A lysine on an exposed loop marks this site on the DUF4219 domain-containing protein of Serpula lacrymans var. lacrymans. It is followed by a cysteine, a proline, a valine and a threonine, and neighbouring helices complete the surface facing a 64-residue helical minibinder. All structures and binding effects described here are computed, and none has been measured.

Target sequence: MSDSDPKFNLLSGTNYPQWSGEMQAWLMTKELWRLVSGTDKCPVTDAEAQEKCVLRAEKAAGTLYLNVTKEQCIHLDGIIHNPVKILEKLAAVHITKKPGTRFNA

Starting binder sequence: MISSKEMIEIMREYKRKGMSKEELARLVLRKAREKAPPKDIGRMEFLAHMIVFDYTEEELDAIQ

Predicted structure:
């Protein structure tokens, strides 16, 4: 694909640490990471501001979904609208072995 | 999406009844399923998750 967005590998069964770091960086450049990480949170009662905020969350979720292989999509069934749940699920699936000490941001 | 008026009423119920964050999140989702278009349910699920995991009870109690 030749567009202006950076290219990185889709999440597979073997590349989670690299994918996770590149995805975080991508979401930071789109100003989505603070929402996904919980640093920012959507307003609860201001419906206009809330709508803008949850649309950012959907954008993040779509980005995550489009950057996993078809085999990984089975983990996202039922949570496609929630980027925090998506990231938590993928971490739970892929951080099951401890081949060495590693720090994820 | 649920209107600001409806969310304010939900938050008043939360405070009046001393509900947990989990109970609040379930109430928000129930109201969304009753009132919001089906396309918005995923957005409301994200909001409910945020209430449980990103807000403290003190922050929720401070909302007007």
């Amino acid at each position: 694909m030749s567009d202006s967005d950076p290219k990185f590998n889709l999440l597979s069964g073997t590349n989670y640490p690299q994918w996770s770091g590149e995805m975080q960086a991508w979401l930071m450049t789109k100003e989505l990471w603070r929402l996904v990480s919980g640093t920012d949170k959507c307003p609860v009662t201001d419906a206009e501001a809330q709508e803008k905020c949850v649309l950012r969350a959907e954008k993040a979720a779509g980005t995550l979904y489009l950057n996993v292989t078809k085999e990984q999509c089975i983990h996202l069934d039922g949570i496609i609208h929630n980027p925090v749940k998506i990231l938590e699920k993928l971490a739970a699936v892929h951080i099951t072995k401890k081949p060495g000490t590693r720090f994820n941001a | 999406m649920i209107s600001s008026k409806e969310m304010i009423e939900i938050m008043r119920e939360y405070k009046r009844k001393g509900m947990s964050k989990e109970e609040l999140a379930r109430l928000v989702l129930r109201k969304a399923r009753e009132k919001a278009p089906p396309k918005d349910i995923g957005r409301m699920e994200f909001l409910a998750h945020m209430i449980v995991f990103d807000y403290t009870e003190e922050e929720l109690d401070a909302i007007q």

That lysine, target Lys41, meets binder Met50, Asp54, Tyr55 and Glu59. The binder's first helix lies along target Val44, Thr45 and Ala47, while its third sets Phe46 among target Cys42, Val54, Ala57, Asn82 and Pro83. Each candidate is made from the running best and compared with it, beginning with the starting design.

Candidate 1 carries Leu47→Met + Glu59→Trp, and predicted binding is much weaker. Binder Leu47, in the third helix, rests against target Gln50, and Glu59, in the fourth, forms a salt bridge with target Lys41. The variant cannot be placed reliably on the target. Trading a charge pair for a bulky ring is a plausible cost, but the two swaps cannot be judged separately.

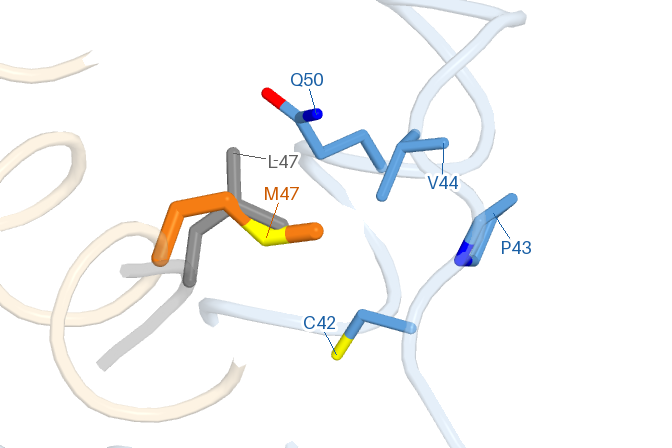
Leu47→Met is shown with the old side chain in gray, the new one in orange, and target Cys42, Pro43, Val44 and Gln50 in blue. In every panel, a dashed line is a polar contact in that particular model; the text goes by what most predictions agree on, which may be fewer bonds.

In candidate 2, Met1→Leu + Ser4→Phe is expected to reduce affinity sharply. The binder's terminal Met1 touches target Gln50, and Ser4, in the first helix, hydrogen-bonds to the backbone of target Thr45 and Ala47. A phenylalanine side chain cannot make those bonds, although either swap could be responsible, and no dependable bound arrangement emerges.

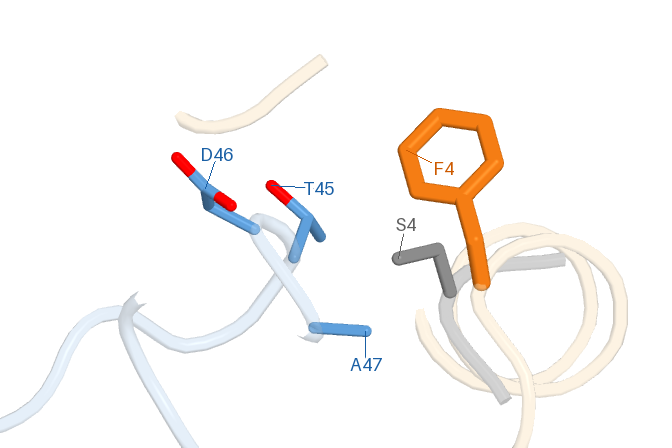
Ser4→Phe appears beside target Thr45, Asp46 and Ala47.

With Ser4→Asn, candidate 3, predicted binding is essentially unchanged. The asparagine keeps the hydrogen bond to the backbone of target Thr45 and simply leans on Ala47. A small polar side chain appears sufficient here, and the running best keeps its serine.

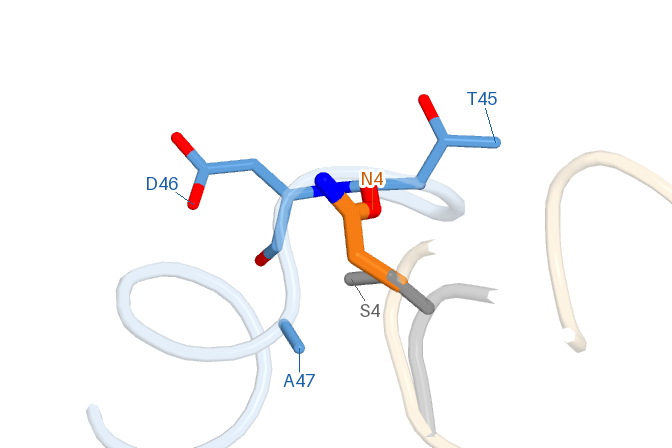
Ser4→Asn is drawn with target Thr45, Asp46 and Ala47.

Candidate 4 is Glu45→Lys, and the predicted effect is strongly negative. In the starting design this third-helix glutamate has no persistent partner on the target, yet the lysine variant finds no convincing placement. The contacts do not explain the loss.

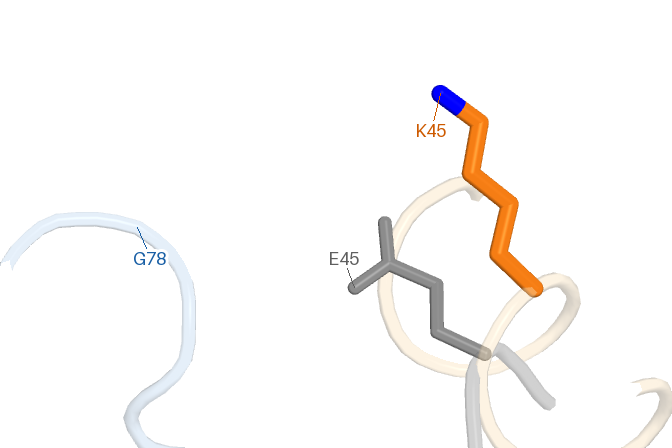
Glu45→Lys is shown with target Gly78.

Ser3→Met, candidate 5, is predicted to diminish binding greatly. Binder Ser3 sits just before the first helix and only grazes target Ala47, and with methionine the complex becomes uncertain. Serine often stabilizes the start of a helix, so the cost may lie within the binder itself.

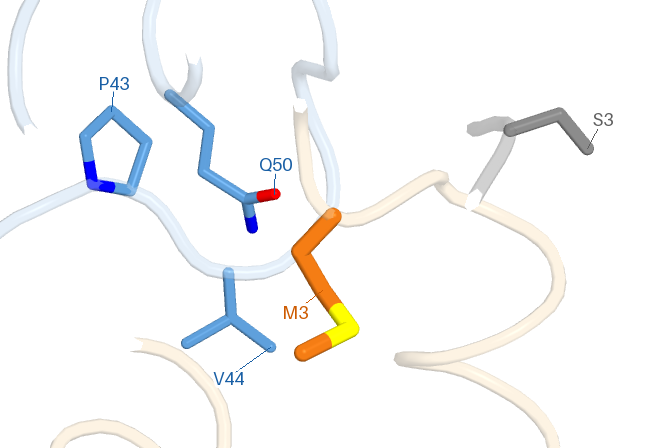
Ser3→Met, overlaid on the earlier design's pose, appears with target Pro43, Val44 and Gln50.

Candidate 6 combines Glu59→Asp + Ile63→Val, and predicted binding is greatly reduced. Binder Glu59 pairs with target Lys41, while Ile63, in the tail, lies against target Val44 and Thr45. Each swap preserves the chemistry but removes a carbon, which suggests that reach matters in at least one place. There is no trustworthy model of the new contacts to show which.

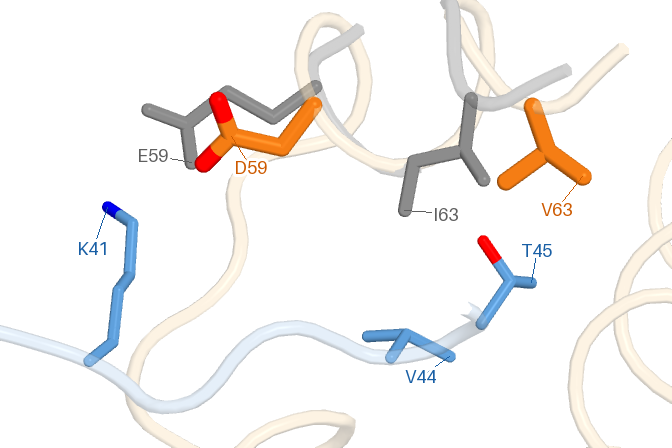
Glu59→Asp + Ile63→Val, overlaid on the earlier design's pose, is shown with target Lys41, Val44 and Thr45.

For candidate 7, Met7→His, predicted binding is far weaker. Binder Met7 extends from the first helix onto target Val44 and Thr45. A rigid imidazole ring may fit poorly where a flexible chain lies, though the variant's position on the target is unresolved. The starting design remains the running best.

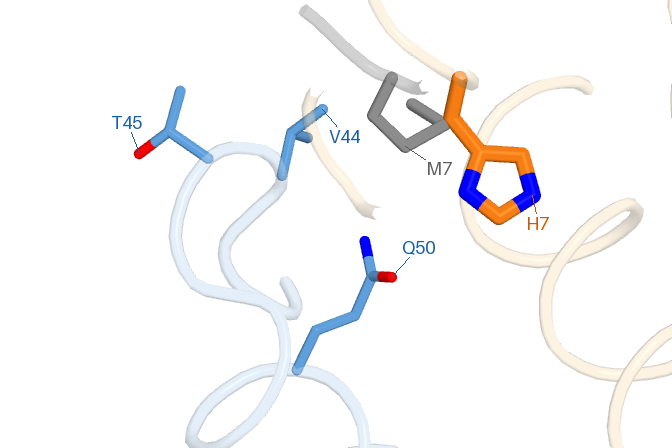
Met7→His appears with target Val44, Thr45 and Gln50.

Candidate 8, Asp54→Phe, is predicted to boost binding greatly. The aspartate, at the end of the binder's third helix, touches only target Lys41, with which it shares a backbone hydrogen bond. Phenylalanine gives up that bond but stays against Lys41 and spreads over target Val36, Ser37, Gly38 and Val84. The ring probably buries a largely nonpolar patch that a short, charged side chain leaves open. This becomes the running best.

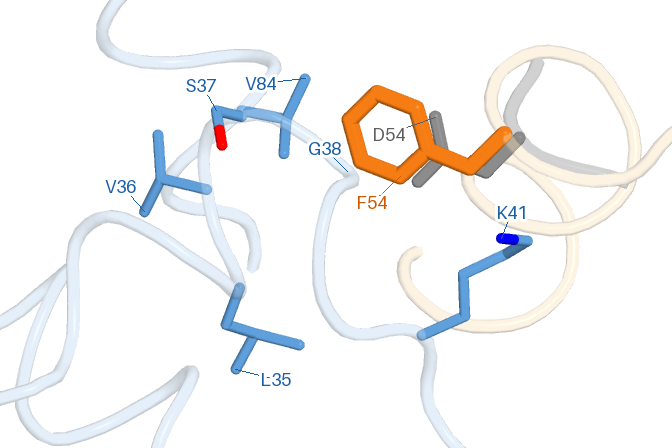
Asp54→Phe is drawn among target Leu35, Val36, Ser37, Gly38, Lys41 and Val84.

With Phe53→Lys in candidate 9, predicted binding is improved. Binder Phe53, also in the third helix, makes no lasting contact, whereas lysine lies along target Val84 and forms a salt bridge with Glu88. Its hydrocarbon stem and charged tip seem well matched to a nonpolar residue beside an acid. Binder Ile51 also comes into contact with target Val44. Lys53 is carried forward with Phe54.

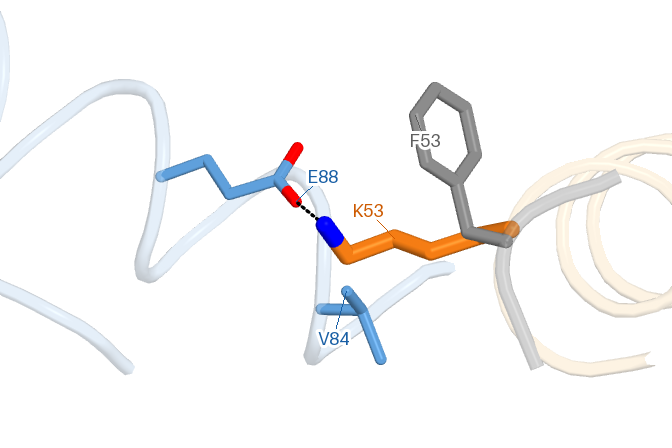
Phe53→Lys is shown beside target Val84 and Glu88.

Candidate 10 makes the swap Met50→Arg, with a strongly negative predicted effect. Binder Met50 sits centrally, reaching from the third helix to target Lys41 and Cys42. Arginine would presumably bring a partly buried positive charge next to that lysine, but no reliable complex is available to confirm it.

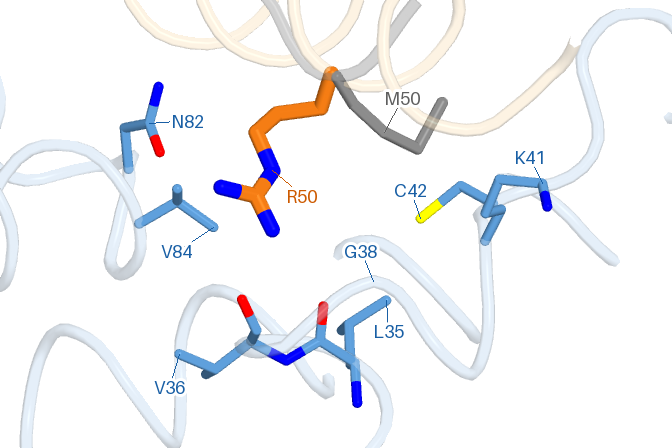
Met50→Arg, overlaid on the earlier design's pose, appears with target Leu35, Val36, Gly38, Lys41, Cys42, Asn82 and Val84.

Ser4→Phe + Lys53→Phe, candidate 11, is expected to reduce affinity by a large margin. Binder Phe4 touches target Thr45 without serine's hydrogen bonds to the backbone, and Phe53 keeps target Val84 but loses the salt bridge to Glu88. Elsewhere, binder Met7 leaves target Thr45 and binder Leu47 leaves target Val54, while binder Met50 reaches target Leu35 and Phe54 gains a backbone hydrogen bond to target Lys41. Undoing candidate 9 probably explains part of the drop, and its greater size suggests that Phe4 adds a cost.

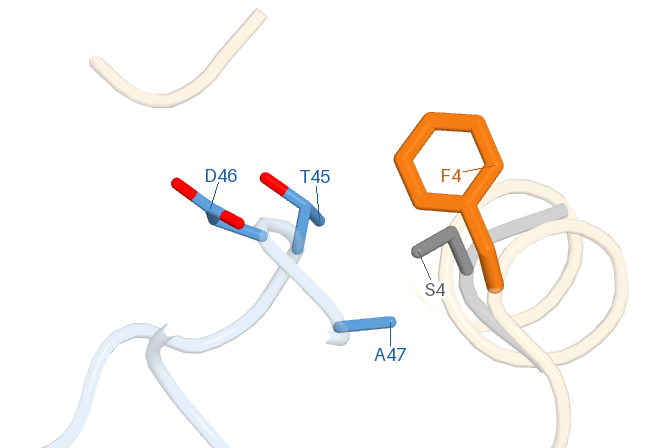
Ser4→Phe is drawn next to target Thr45, Asp46 and Ala47.

Candidate 12 carries Met7→Asn + Met44→Tyr, and predicted binding is stronger. Binder Asn7 gives up methionine's contact with target Val44, stays against Thr45, and hydrogen-bonds to the Thr45 backbone and to Gln50. In the third helix, binder Tyr44 only brushes target Gln50, where Met44 has no regular partner. Binder Met1 also picks up target Glu51. The new hydrogen bonds offer a reasonable explanation, but neither swap is tested alone. Both join the running best.

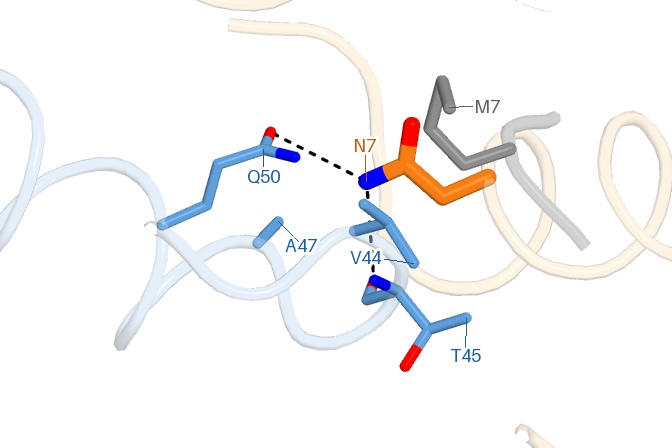
Met7→Asn appears with target Val44, Thr45, Ala47 and Gln50.

In candidate 13, Ser3→Val, predicted binding is reduced. Both side chains make only glancing contact with target Ala47, so the interface offers no explanation. Methionine and valine both lack serine's hydroxyl, which fits a possible role in capping the binder's first helix.

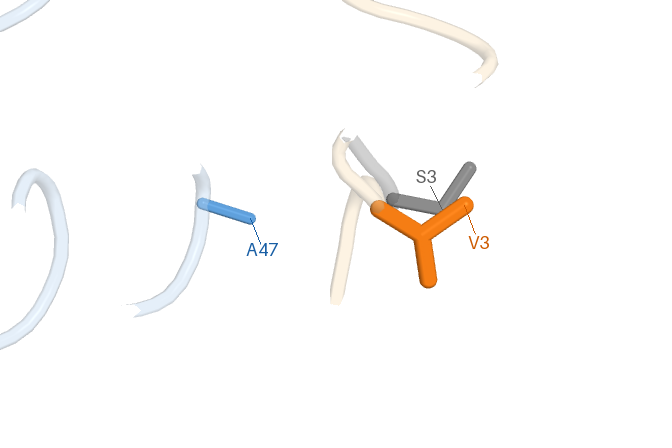
Ser3→Val is shown beside target Ala47.

Met11→Tyr leaves predicted binding about the same in candidate 14. This first-helix position shifts its contact from target Val44 to Thr45, and binder Ile51 also loses touch with Val44. The new packing may roughly offset what is lost. Met11 stays.

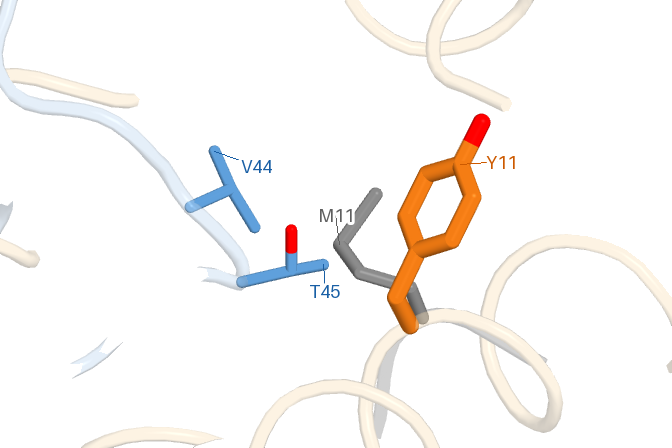
Met11→Tyr is drawn with target Val44 and Thr45.

Candidate 15, Phe46→Asn + His49→Glu, is predicted to diminish binding severely. In the third helix, binder Phe46 nestles among target Cys42, Ala57, Asn82 and Pro83. Asparagine retains only the packing against Ala57 and hydrogen-bonds to the backbone of His81 and Asn82. Binder His49 hydrogen-bonds to target Asn82 and touches Val84 and Lys85, whereas glutamate rests on Asn82 and Lys85 with its charge close to target Glu88.

Binder Arg43 also loses its salt bridge to target Glu51, and binder Leu47 and Met50 part from target Cys42 and Lys41, respectively. New contacts from binder Asn7 to target Val44 and from Met50 to target Leu35 apparently do not compensate. Lost aromatic packing and charge repulsion are both plausible causes, with their shares unknown.

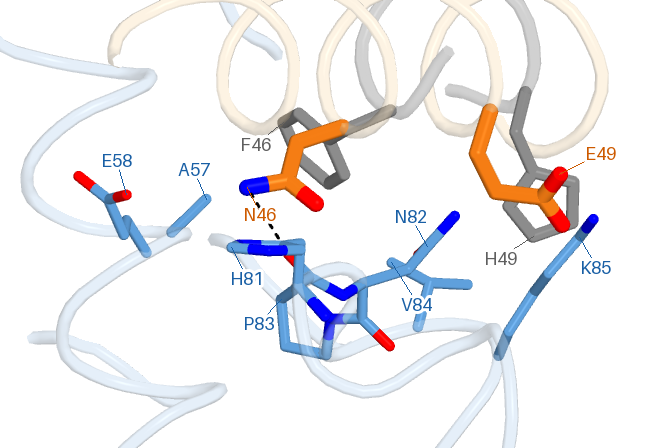
Phe46→Asn + His49→Glu appears with target Ala57, Glu58, His81, Asn82, Pro83, Val84 and Lys85.

For candidate 16, Phe54→Tyr, the predicted effect is roughly neutral. Tyrosine covers the same patch and adds hydrogen bonds to the backbone of target Val36 and Ser37, while binder Asn7 loses its bond to target Gln50. The added bonds may only repay that loss and the cost of removing water from the hydroxyl, which suggests that the ring supplies most of the benefit. Phe54 is retained.

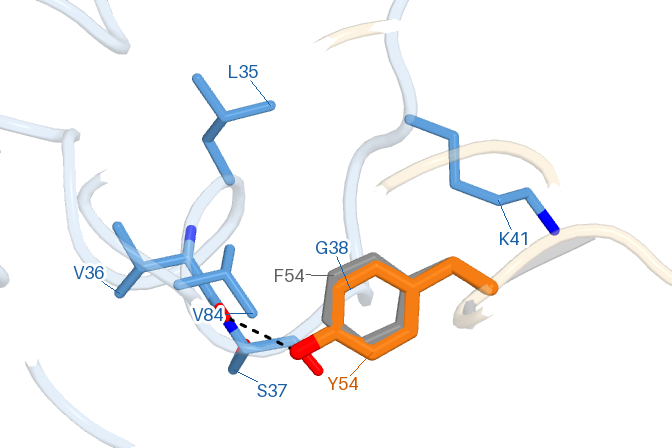
Phe54→Tyr is shown among target Leu35, Val36, Ser37, Gly38, Lys41 and Val84.

The best design overall is candidate 12, which differs from the start by Met7→Asn + Met44→Tyr + Phe53→Lys + Asp54→Phe. Its predicted binding is far stronger than the starting design's, and its interface is modelled with confidence.

Final binder sequence: MISSKENIEIMREYKRKGMSKEELARLVLRKAREKAPPKDIGRYEFLAHMIVKFYTEEELDAIQ

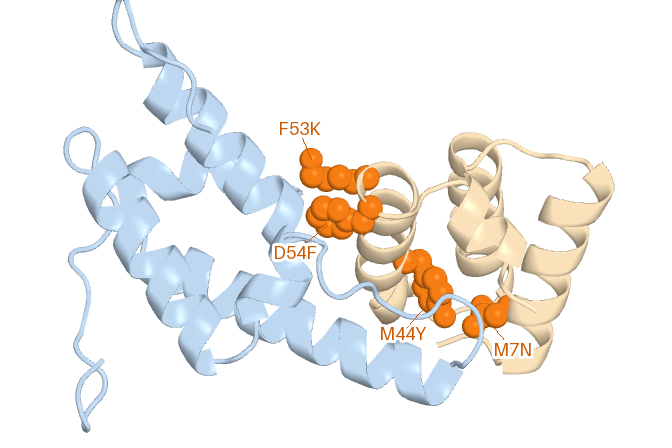
The whole final complex is shown with the target in pale blue, the binder in pale orange, and the side chains that differ from the start as orange spheres.

The predictions favor a binder whose third helix carries a nonpolar centre. That means an aromatic ring at position 54, either phenylalanine or tyrosine, over target Val36 to Gly38 and Val84, with Phe46, Leu47 and Met50 gathered around target Cys42. At the rim they favor complementary charges: binder Lys53 for target Glu88, Arg43 for target Glu51 and Glu58, and Glu59 for target Lys41. Along the target loop, the preferred design covers Val44 with binder Met11, Ile51, Tyr55 and Ile63, and offers the backbone small polar side chains. Serine or asparagine serves at binder position 4, and asparagine at position 7, though the latter is tested only alongside Tyr44.

On the binder, the predictions argue against histidine at position 7, arginine at 50, methionine or valine at 3, and lysine at 45, whose glutamate hydrogen-bonds to target His81 in the final model. With less certainty, because the swaps come in pairs, they also discourage a bulky ring at position 4, a polar replacement for Phe46, an acid at 49 near target Glu88, and shorter side chains at 59 and 63.